# Side-chain swaps in a nanobody against the protease Prp

The target is the ribosomal processing cysteine protease Prp from Eubacteriales.

Target sequence: MIKINIGKDSAGTIRTFVVKGHAGFAEEGSDIVCSAISAIAYTAVGAIEELIGLKGFFKQKNGFMSCKLDMELSPEKRHDANVIMATAEIGFKQIEFAYPDYVKVLDEEV

Starting nanobody, numbered sequentially along its chain: DVQLVESGGGLVQPGGSLRLSCAYSGSGSTILEVDWYRQAPGKERELVAGIPLRGSEDADSTNYADSVKGRFTISRDSAKNTVYLQMNSLKPEDTAVYYCNAYWDTPDGIYNYWGQGTQVTVSS

Computed backbone of the complex, before any changes:
Amino acid sequence: MIKINIGKDSAGTIRTFVVKGHAGFAEEGSDIVCSAISAIAYTAVGAIEELIGLKGFFKQKNGFMSCKLDMELSPEKRHDANVIMATAEIGFKQIEFAYPDYVKVLDEEV
Amino acid sequence: DVQLVESGGGLVQPGGSLRLSCAYSGSGSTILEVDWYRQAPGKERELVAGIPLRGSEDADSTNYADSVKGRFTISRDSAKNTVYLQMNSLKPEDTAVYYCNAYWDTPDGIYNYWGQGTQVTVSS
């Protein structure tokens, strides 16, 4: 199972996502659920890097991904980052809806 | 259940050093990462440094806020269930409550937990 934590502040702004595990839908390299989650996560990270110009907020190791935007940003950059992160959350939840035995998304205030 | 306990805060002069400790406990679950955050009066909580608790420590697996790079070092001691933040060359702007924060992989999902915080004051 892939487990995803979406961290939101008290205003509902998405500050973090954390992804852990393997779907177990198919063998590694052929697992479309793992590929879908990875594509959404990497697209969000790439968009934040290229469109907003942030670095050092993303890390990954051993089936673990961490994206953390807990830093000072201008209101404009915070808004743009939140649009990207909200898009990723929508994508993660769509995969969870399609494959509920393989993906679990948890929203938390952090 | 999960517990996180910070210690090592205090009053220090500018240019001084402190080492913060985050002792973590819990069973039946896997801790994935420990992060240090700080919050100064009237400011948003910010990420200071993070370290995964699985695999090796390396530059790709740890991260630092730009404001602390080269001055702060995060490390772990798995035998003691403790994560450290070594803070050198402290500045008045480092004055804040420092919190440890952790992610746990449970059967029910990934959950985030906060410690109670420890005060660091950098003042002459």

All structures and binding effects described here are predicted by computation, not measured in a laboratory.

## CDR3 and the start of CDR2

What happens when the binder's CDR3 takes the swap D108N? It is predicted to be severely damaging, so the starting design remains the parent sequence, the best so far and the basis for the next trial. D108 has a backbone hydrogen bond with target K104, whereas the variant cannot be placed reliably. Asparagine keeps both the backbone and roughly the size, which suggests that the negative charge matters near this lysine.

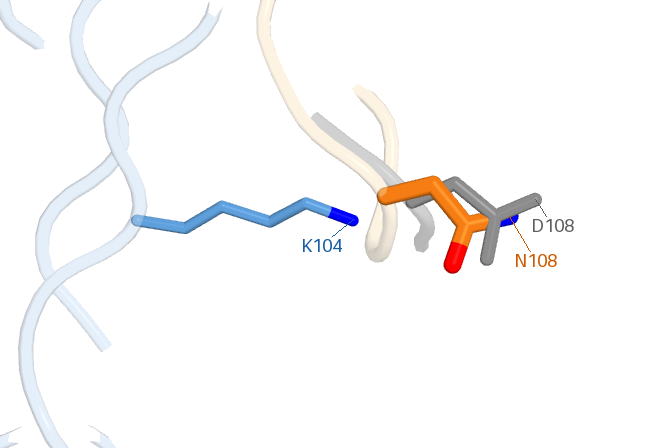
D108N laid onto the parent pose near target K104, with the old side chain gray, the new one orange and the target blue. Dashes in these pictures mark polar contacts in a single prediction; a bond that most other predictions lack is treated as absent in the text.

How does G50M/I110Q, spanning CDR2 and CDR3, fare? The pair is computed to be highly unfavorable. In the parent sequence, G50 only grazes target K59, while I110 rests against target K3, N5, V18 and K20 and has a backbone hydrogen bond with N5. No dependable complex emerges afterward. Glutamine may be too polar for that patch, or methionine too bulky for a glycine's place.

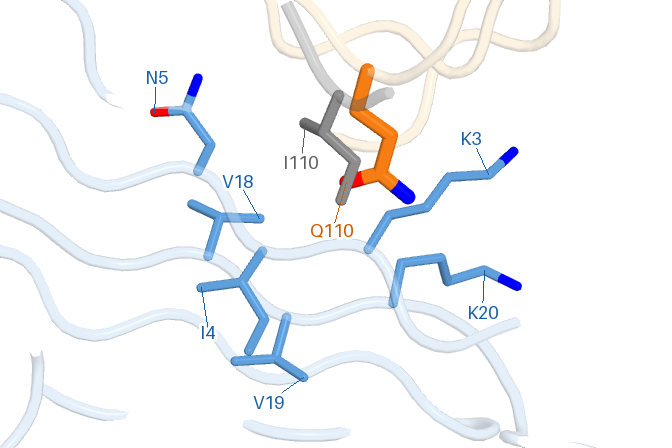
I110Q overlaid on the parent pose, with target K3, N5, V18 and K20.

What about P107Q/I110Q, with both swaps in CDR3? This too is predicted to be severely damaging. Binder P107 makes only light contact with target K3, but may stiffen the loop that presents I110. The variant has no trustworthy placement. Suspicion falls on the recurring I110Q, although neither trial isolates it.

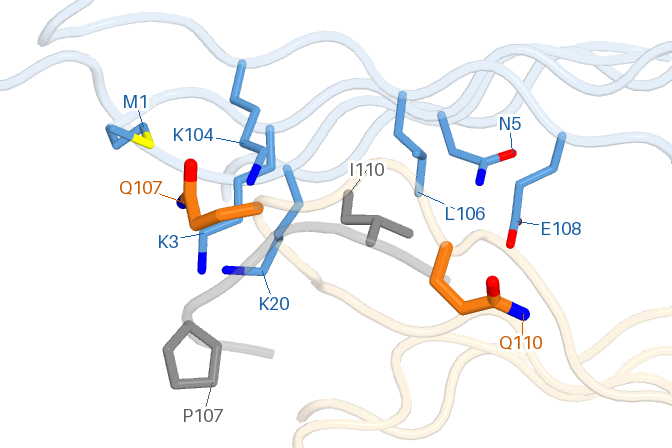
P107Q/I110Q on the parent pose, near target K3, N5, K20 and K104.

What does G50I/Y103D do to CDR2 and CDR3? The result is computed to be strongly unfavorable. Binder Y103 originally lies against target N5, V18 and K68, and the variant's binding geometry is uncertain. A short, charged aspartate is probably a poor substitute for a ring beside valine, though isoleucine could also crowd the spot where G50 brushes target K59.

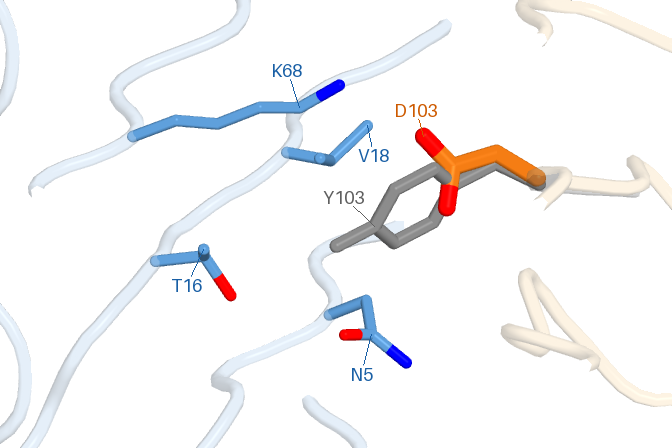
Y103D on the parent pose, among target N5, T16, V18 and K68.

How does the end of CDR3 respond to Y111W/N112L? These swaps are predicted to be very damaging. Y111 leans on target L106, and N112 combines contact with target V110 and a backbone hydrogen bond with target E108. With no reliable model of the variant, it is unclear whether the larger ring or the loss of the polar amide is responsible.

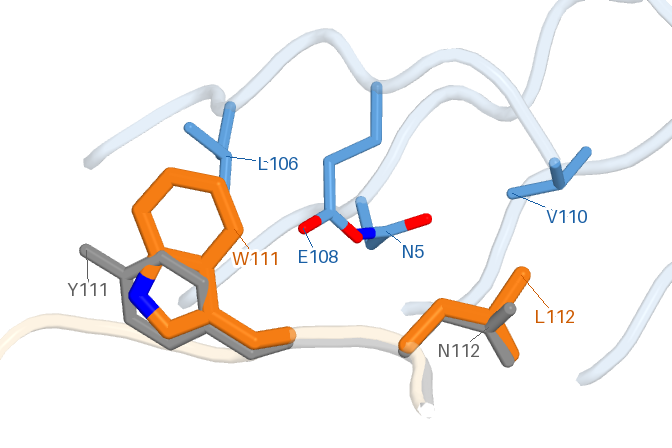
Y111W/N112L on the parent pose, beside target L106, E108 and V110.

## The CDR2 loop

What follows from reversing a CDR2 charge with R54D? The swap is predicted to be advantageous and enters the parent sequence. Arginine only skims target K61, and aspartate likewise has just glancing contact with target K20, K61 and F64. No firm new contact explains the gain, but an acid plausibly suits the neighborhood of two lysines better than another positive charge.

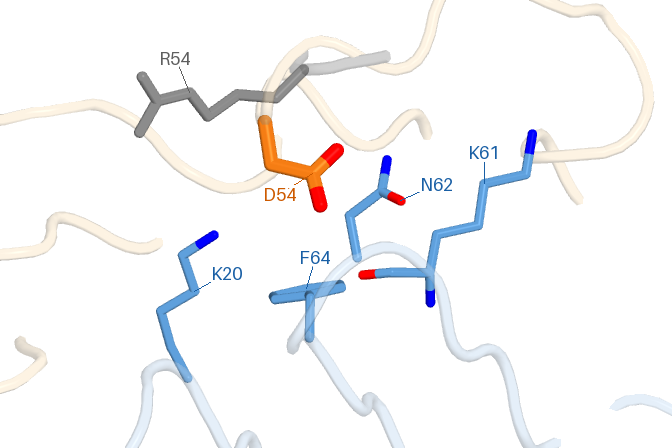
R54D with target K20, K61, N62 and F64.

## Along CDR3, with partners in CDR2

What is the effect of N112Y at the end of CDR3? It is computed to be unfavorable and is dropped. Tyrosine keeps the asparagine's backbone hydrogen bond with target E108 and its contact with target V110. The contacts therefore do not explain the decline, though the ring may be harder to accommodate.

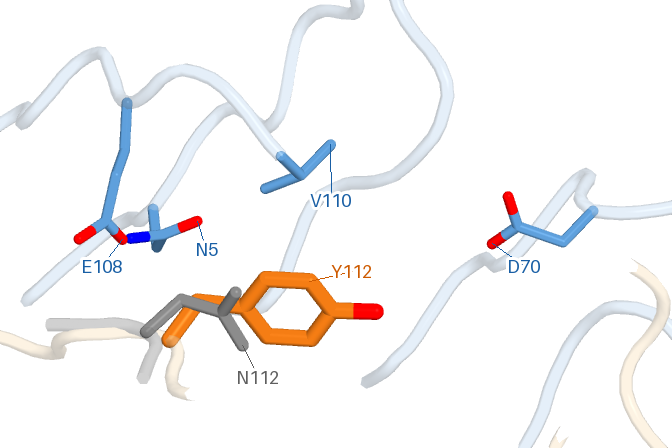
N112Y near target N5, D70, E108 and V110.

Does P107A/G109R, in the middle of CDR3, make a difference? It is predicted to be tolerated, with no clear gain, so the parent sequence stays. A107 grazes target K3 as proline did. Where G109 also only grazed K3, arginine meets target L106 and hydrogen bonds to the backbone of target V105. Elsewhere, binder E44 gains a backbone hydrogen bond with target E72, but binder E33 and D35 lose packing against target F64 and K68, respectively. The gains and losses may cancel.

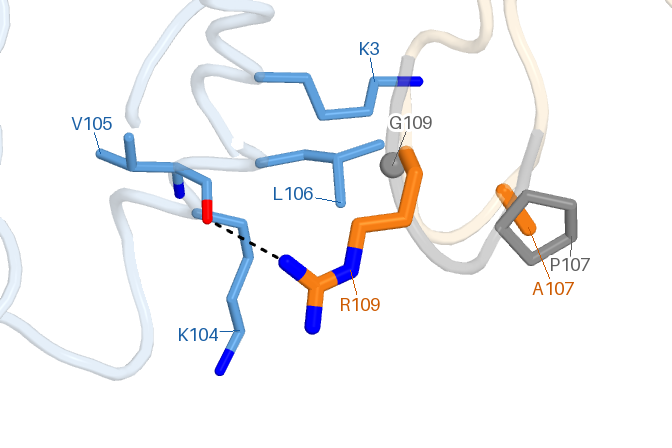
P107A/G109R with target K3, K104, V105 and L106.

What comes of D54W/I110V, one swap each in CDR2 and CDR3? The combination is computed to be highly unfavorable. No credible binding arrangement remains. Tryptophan removes the acid near target K20 and K61 and adds bulk, while valine shortens the side chain that lay against target K3, N5 and K20. Either could be to blame.

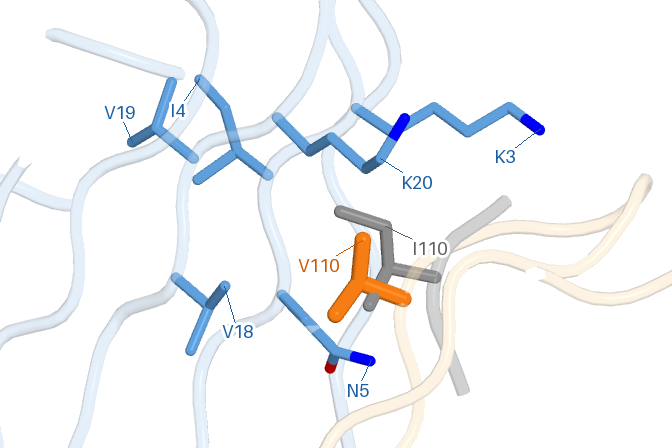
I110V among target K3, N5, V18 and K20.

How does CDR3 take W104F/Y111R? The pair is predicted to be tolerated, about level with the parent sequence, and is not carried forward. Neither residue at binder position 104 touches the target consistently. R111 preserves the tyrosine's contact with target L106 and adds a salt bridge to target E108. Other contacts appear, including a hydrogen bond from binder E33 to target S66, but binder L32 loses its packing against target F64. A new salt bridge need not bring a net gain.

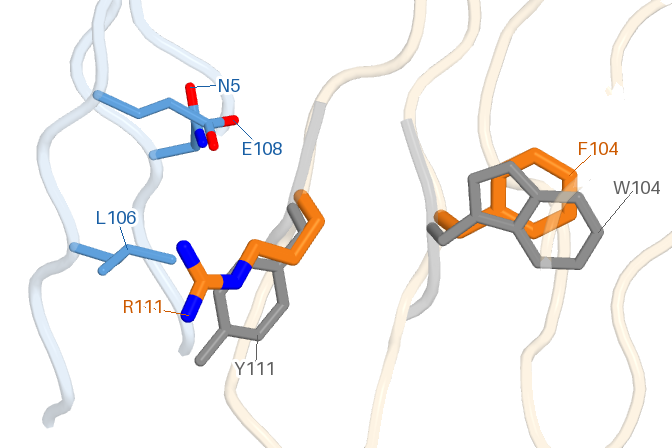
W104F/Y111R with target N5, L106 and E108.

And what of Y111N alone, in the same loop? This swap is predicted to be severely damaging. The ring that lay against target L106 is gone, and the variant cannot be positioned with confidence. Asparagine is probably too short and polar to cover a leucine, which arginine can reach with the hydrocarbon part of its side chain.

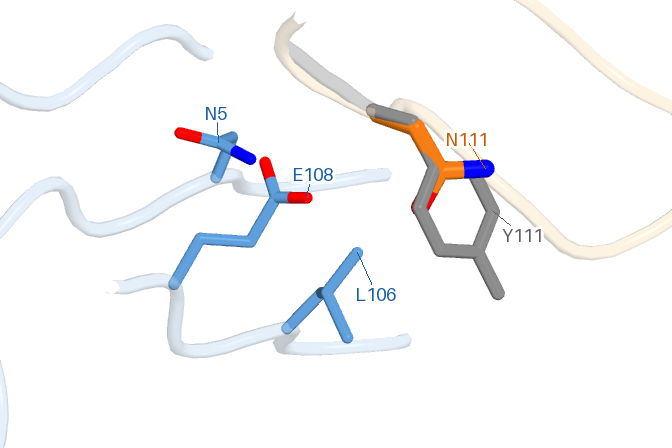
Y111N on the parent pose, beside target N5, L106 and E108.

What happens when CDR2 and CDR3 take P52I/Y111R? The pair is computed to be strongly favorable, and both swaps join R54D in the parent sequence. Proline hardly reached target K59, but I52 nestles against target K59, Q60, K61 and F64. R111 again keeps the contact with target L106 and pairs with target E108. In CDR1, binder D35 shifts its salt bridge from target K68 to K59, and binder E33 gains contacts with target K59 and S66.

Isoleucine's branched hydrocarbon suits a surface of lysine stems and a phenyl ring. Since Y111R brought no net gain alongside W104F, P52I seems the likelier driver, although it is never tested alone.

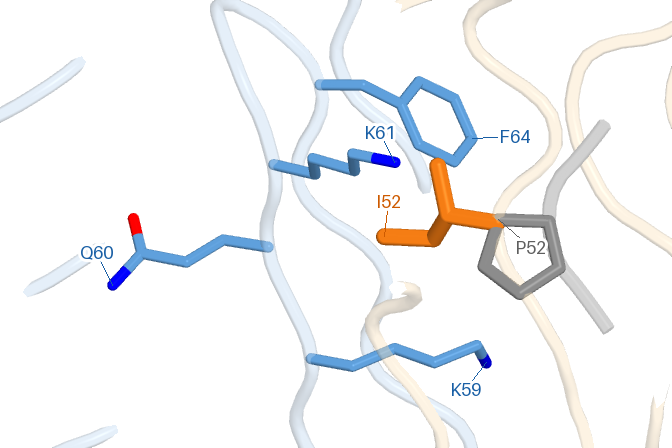
P52I with target K59, Q60, K61 and F64.

## CDR2 and CDR3 across the target's strands

Where does G50P/D105E, in CDR2 and CDR3, lead? It is predicted to be damaging and is set aside. Proline skims target K59 just as glycine did, and E105 retains the aspartate's salt bridge to target K3 while adding packing there. However, binder E33 and D35 lose their salt bridges to target K59, with D35 returning to target K68. That rearrangement may outweigh the additions.

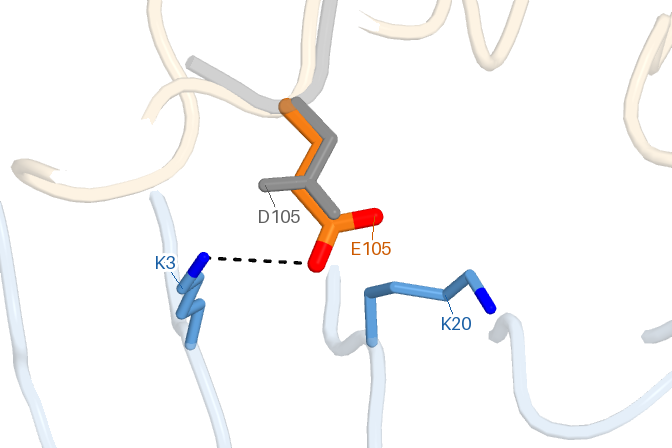
D105E beside target K3 and K20.

What does I52L/D54A do within CDR2? This trial is computed to be unfavorable. Leucine touches the same target residues as isoleucine. In the current parent sequence, though, D54 has a salt bridge to target K61 and a hydrogen bond to target N62. Alanine trades these for a backbone hydrogen bond with K61 and contact with target F64. The missing acid is a plausible cause, but leucine's different shape may contribute.

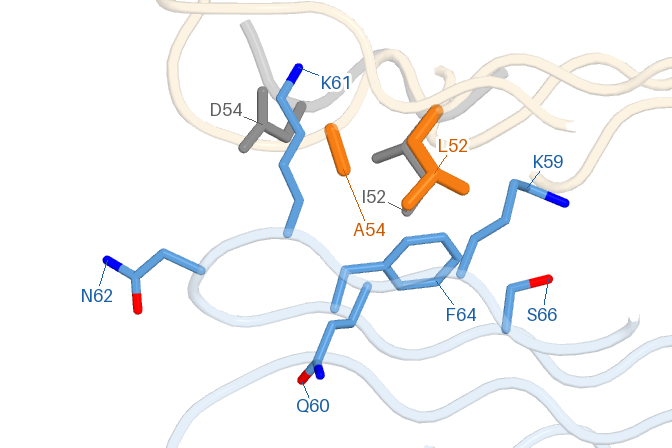
I52L/D54A with target K59, Q60, K61, N62 and F64.

How does D108A/I110K play out in CDR3? It is predicted to be very damaging. The parent sequence has D108 bonded through the backbone to target K104 and I110 seated among target K3, N5, V18 and K20, while the variant finds no convincing fit. Removing an acid and adding a lysine may set up repulsion with this lysine-rich surface.

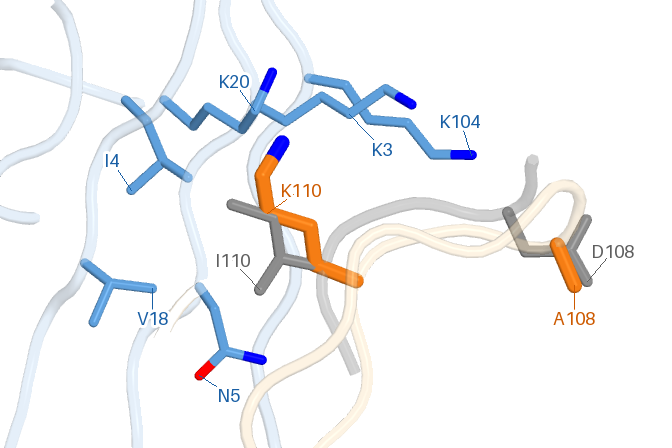
D108A/I110K on the parent pose, near target K3, V18, K20 and K104.

What if CDR3 receives two isoleucines, Y103I/R111I? The swaps are predicted to be tolerated, with little change, and are not adopted. I103 keeps contact with target V18 but gives up target N5, T16 and K68. I111 loses the salt bridge to target E108 and only brushes target L106. Binder D35 and Y37 pick up interactions with target K68, perhaps in compensation. Given the earlier results with Y103D and Y111N, nonpolar bulk may matter more at these positions than a specific ring or charge.

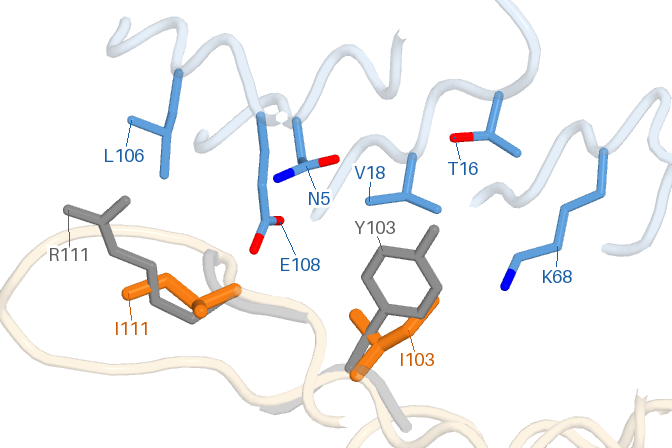
Y103I/R111I with target T16, V18, K68, L106 and E108.

What does the single CDR3 swap I110N do? It is computed to be unfavorable. Asparagine hydrogen bonds to target N5 but loses the isoleucine's packing against target K3, N5, V18 and K20. Binder D105 also loses its salt bridge to K3, and binder Y103 its contacts with target T16 and K68. This suggests that I110 both fills the patch and steadies its neighbors.

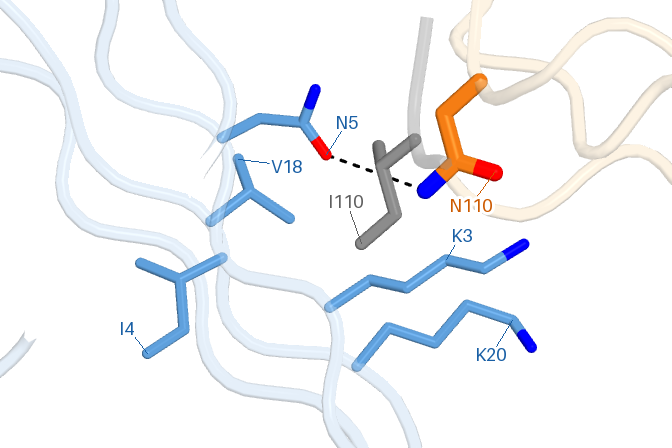
I110N among target K3, N5, V18 and K20.

How does G50N/D108H, in CDR2 and CDR3, compare with the parent sequence? The pair is predicted to be damaging. Histidine lacks the backbone hydrogen bond with target K104, and position 50 moves its faint contact from target K59 to S66 and K68. Binder E33 and D35 lose their salt bridges to K59. New ones elsewhere, including binder R45 with target D70, apparently do not make up for these losses.

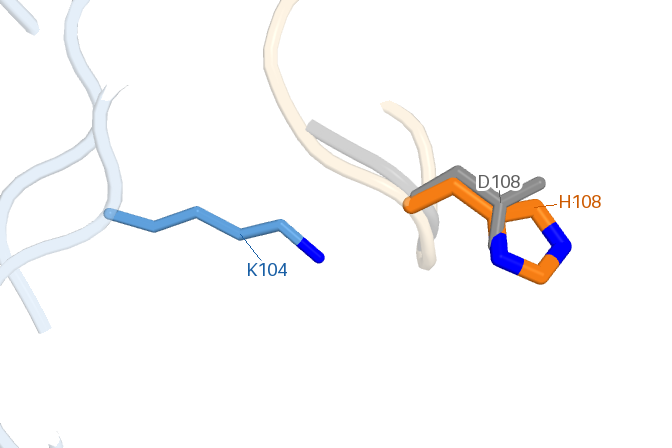
D108H beside target K104.

What results from reversing a CDR3 charge with D105K? The swap is computed to be unfavorable and is not kept. The salt bridge to target K3 gives way to a glancing contact between two lysines, which probably repel. The effects reach CDR2, where binder D54 leaves target K61 and N62 to pair with target K20.

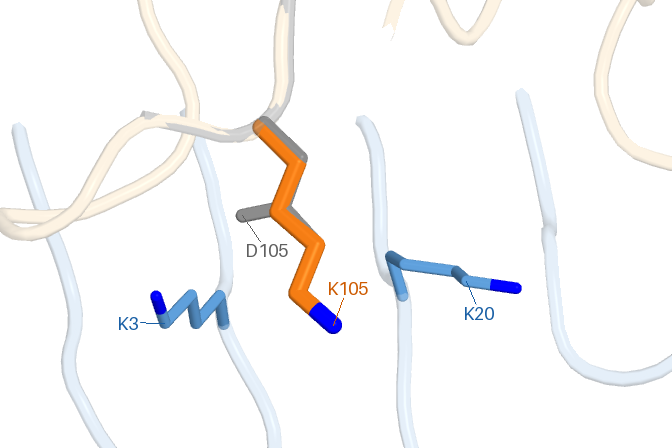
D105K near target K3 and K20.

## The whole interface

The best design carries P52I/R54D/Y111R, a combination predicted to be strongly advantageous over the start, with a confidently modelled interface.

Final sequence: DVQLVESGGGLVQPGGSLRLSCAYSGSGSTILEVDWYRQAPGKERELVAGIILDGSEDADSTNYADSVKGRFTISRDSAKNTVYLQMNSLKPEDTAVYYCNAYWDTPDGIRNYWGQGTQVTVSS

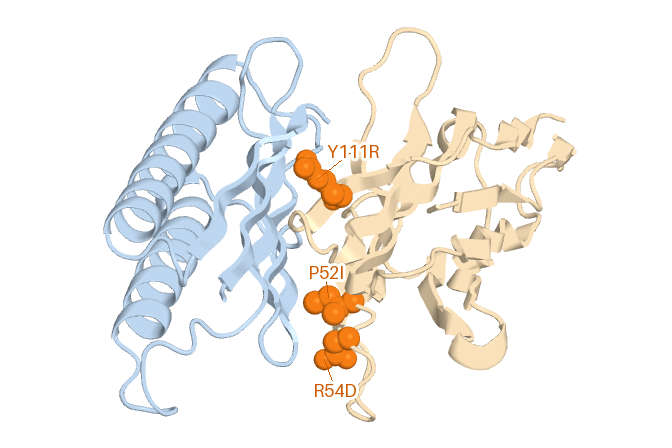
The final complex, with the target pale blue, the binder pale orange and the side chains of P52I/R54D/Y111R as orange spheres.

What does this target want from a binder? The predictions favor nonpolar side chains on two patches, with acids near the surrounding lysines. Binder I110 covers the patch around target V18, supported by D105 at target K3 and D108 near target K104. Binder I52 covers the patch around target F64, with D54 pairing with target K61, and binder E33 and D35 with target K59.

At binder position 103, tyrosine or isoleucine appears acceptable. Position 111 seems to need a sizeable hydrocarbon portion near target L106, with the arginine's salt bridge optional. The binder's L32 and its framework residues Y37, E44 and L47 also make modelled contacts, though no trial tests them.

The predictions argue against polar replacements for binder I110, a short polar residue at 111, tyrosine at 112, positive charge at 54 or 105, and loss of the acid at 108. Every trial replacing binder G50 also fares worse, always alongside another swap, so keeping that glycine is the cautious choice.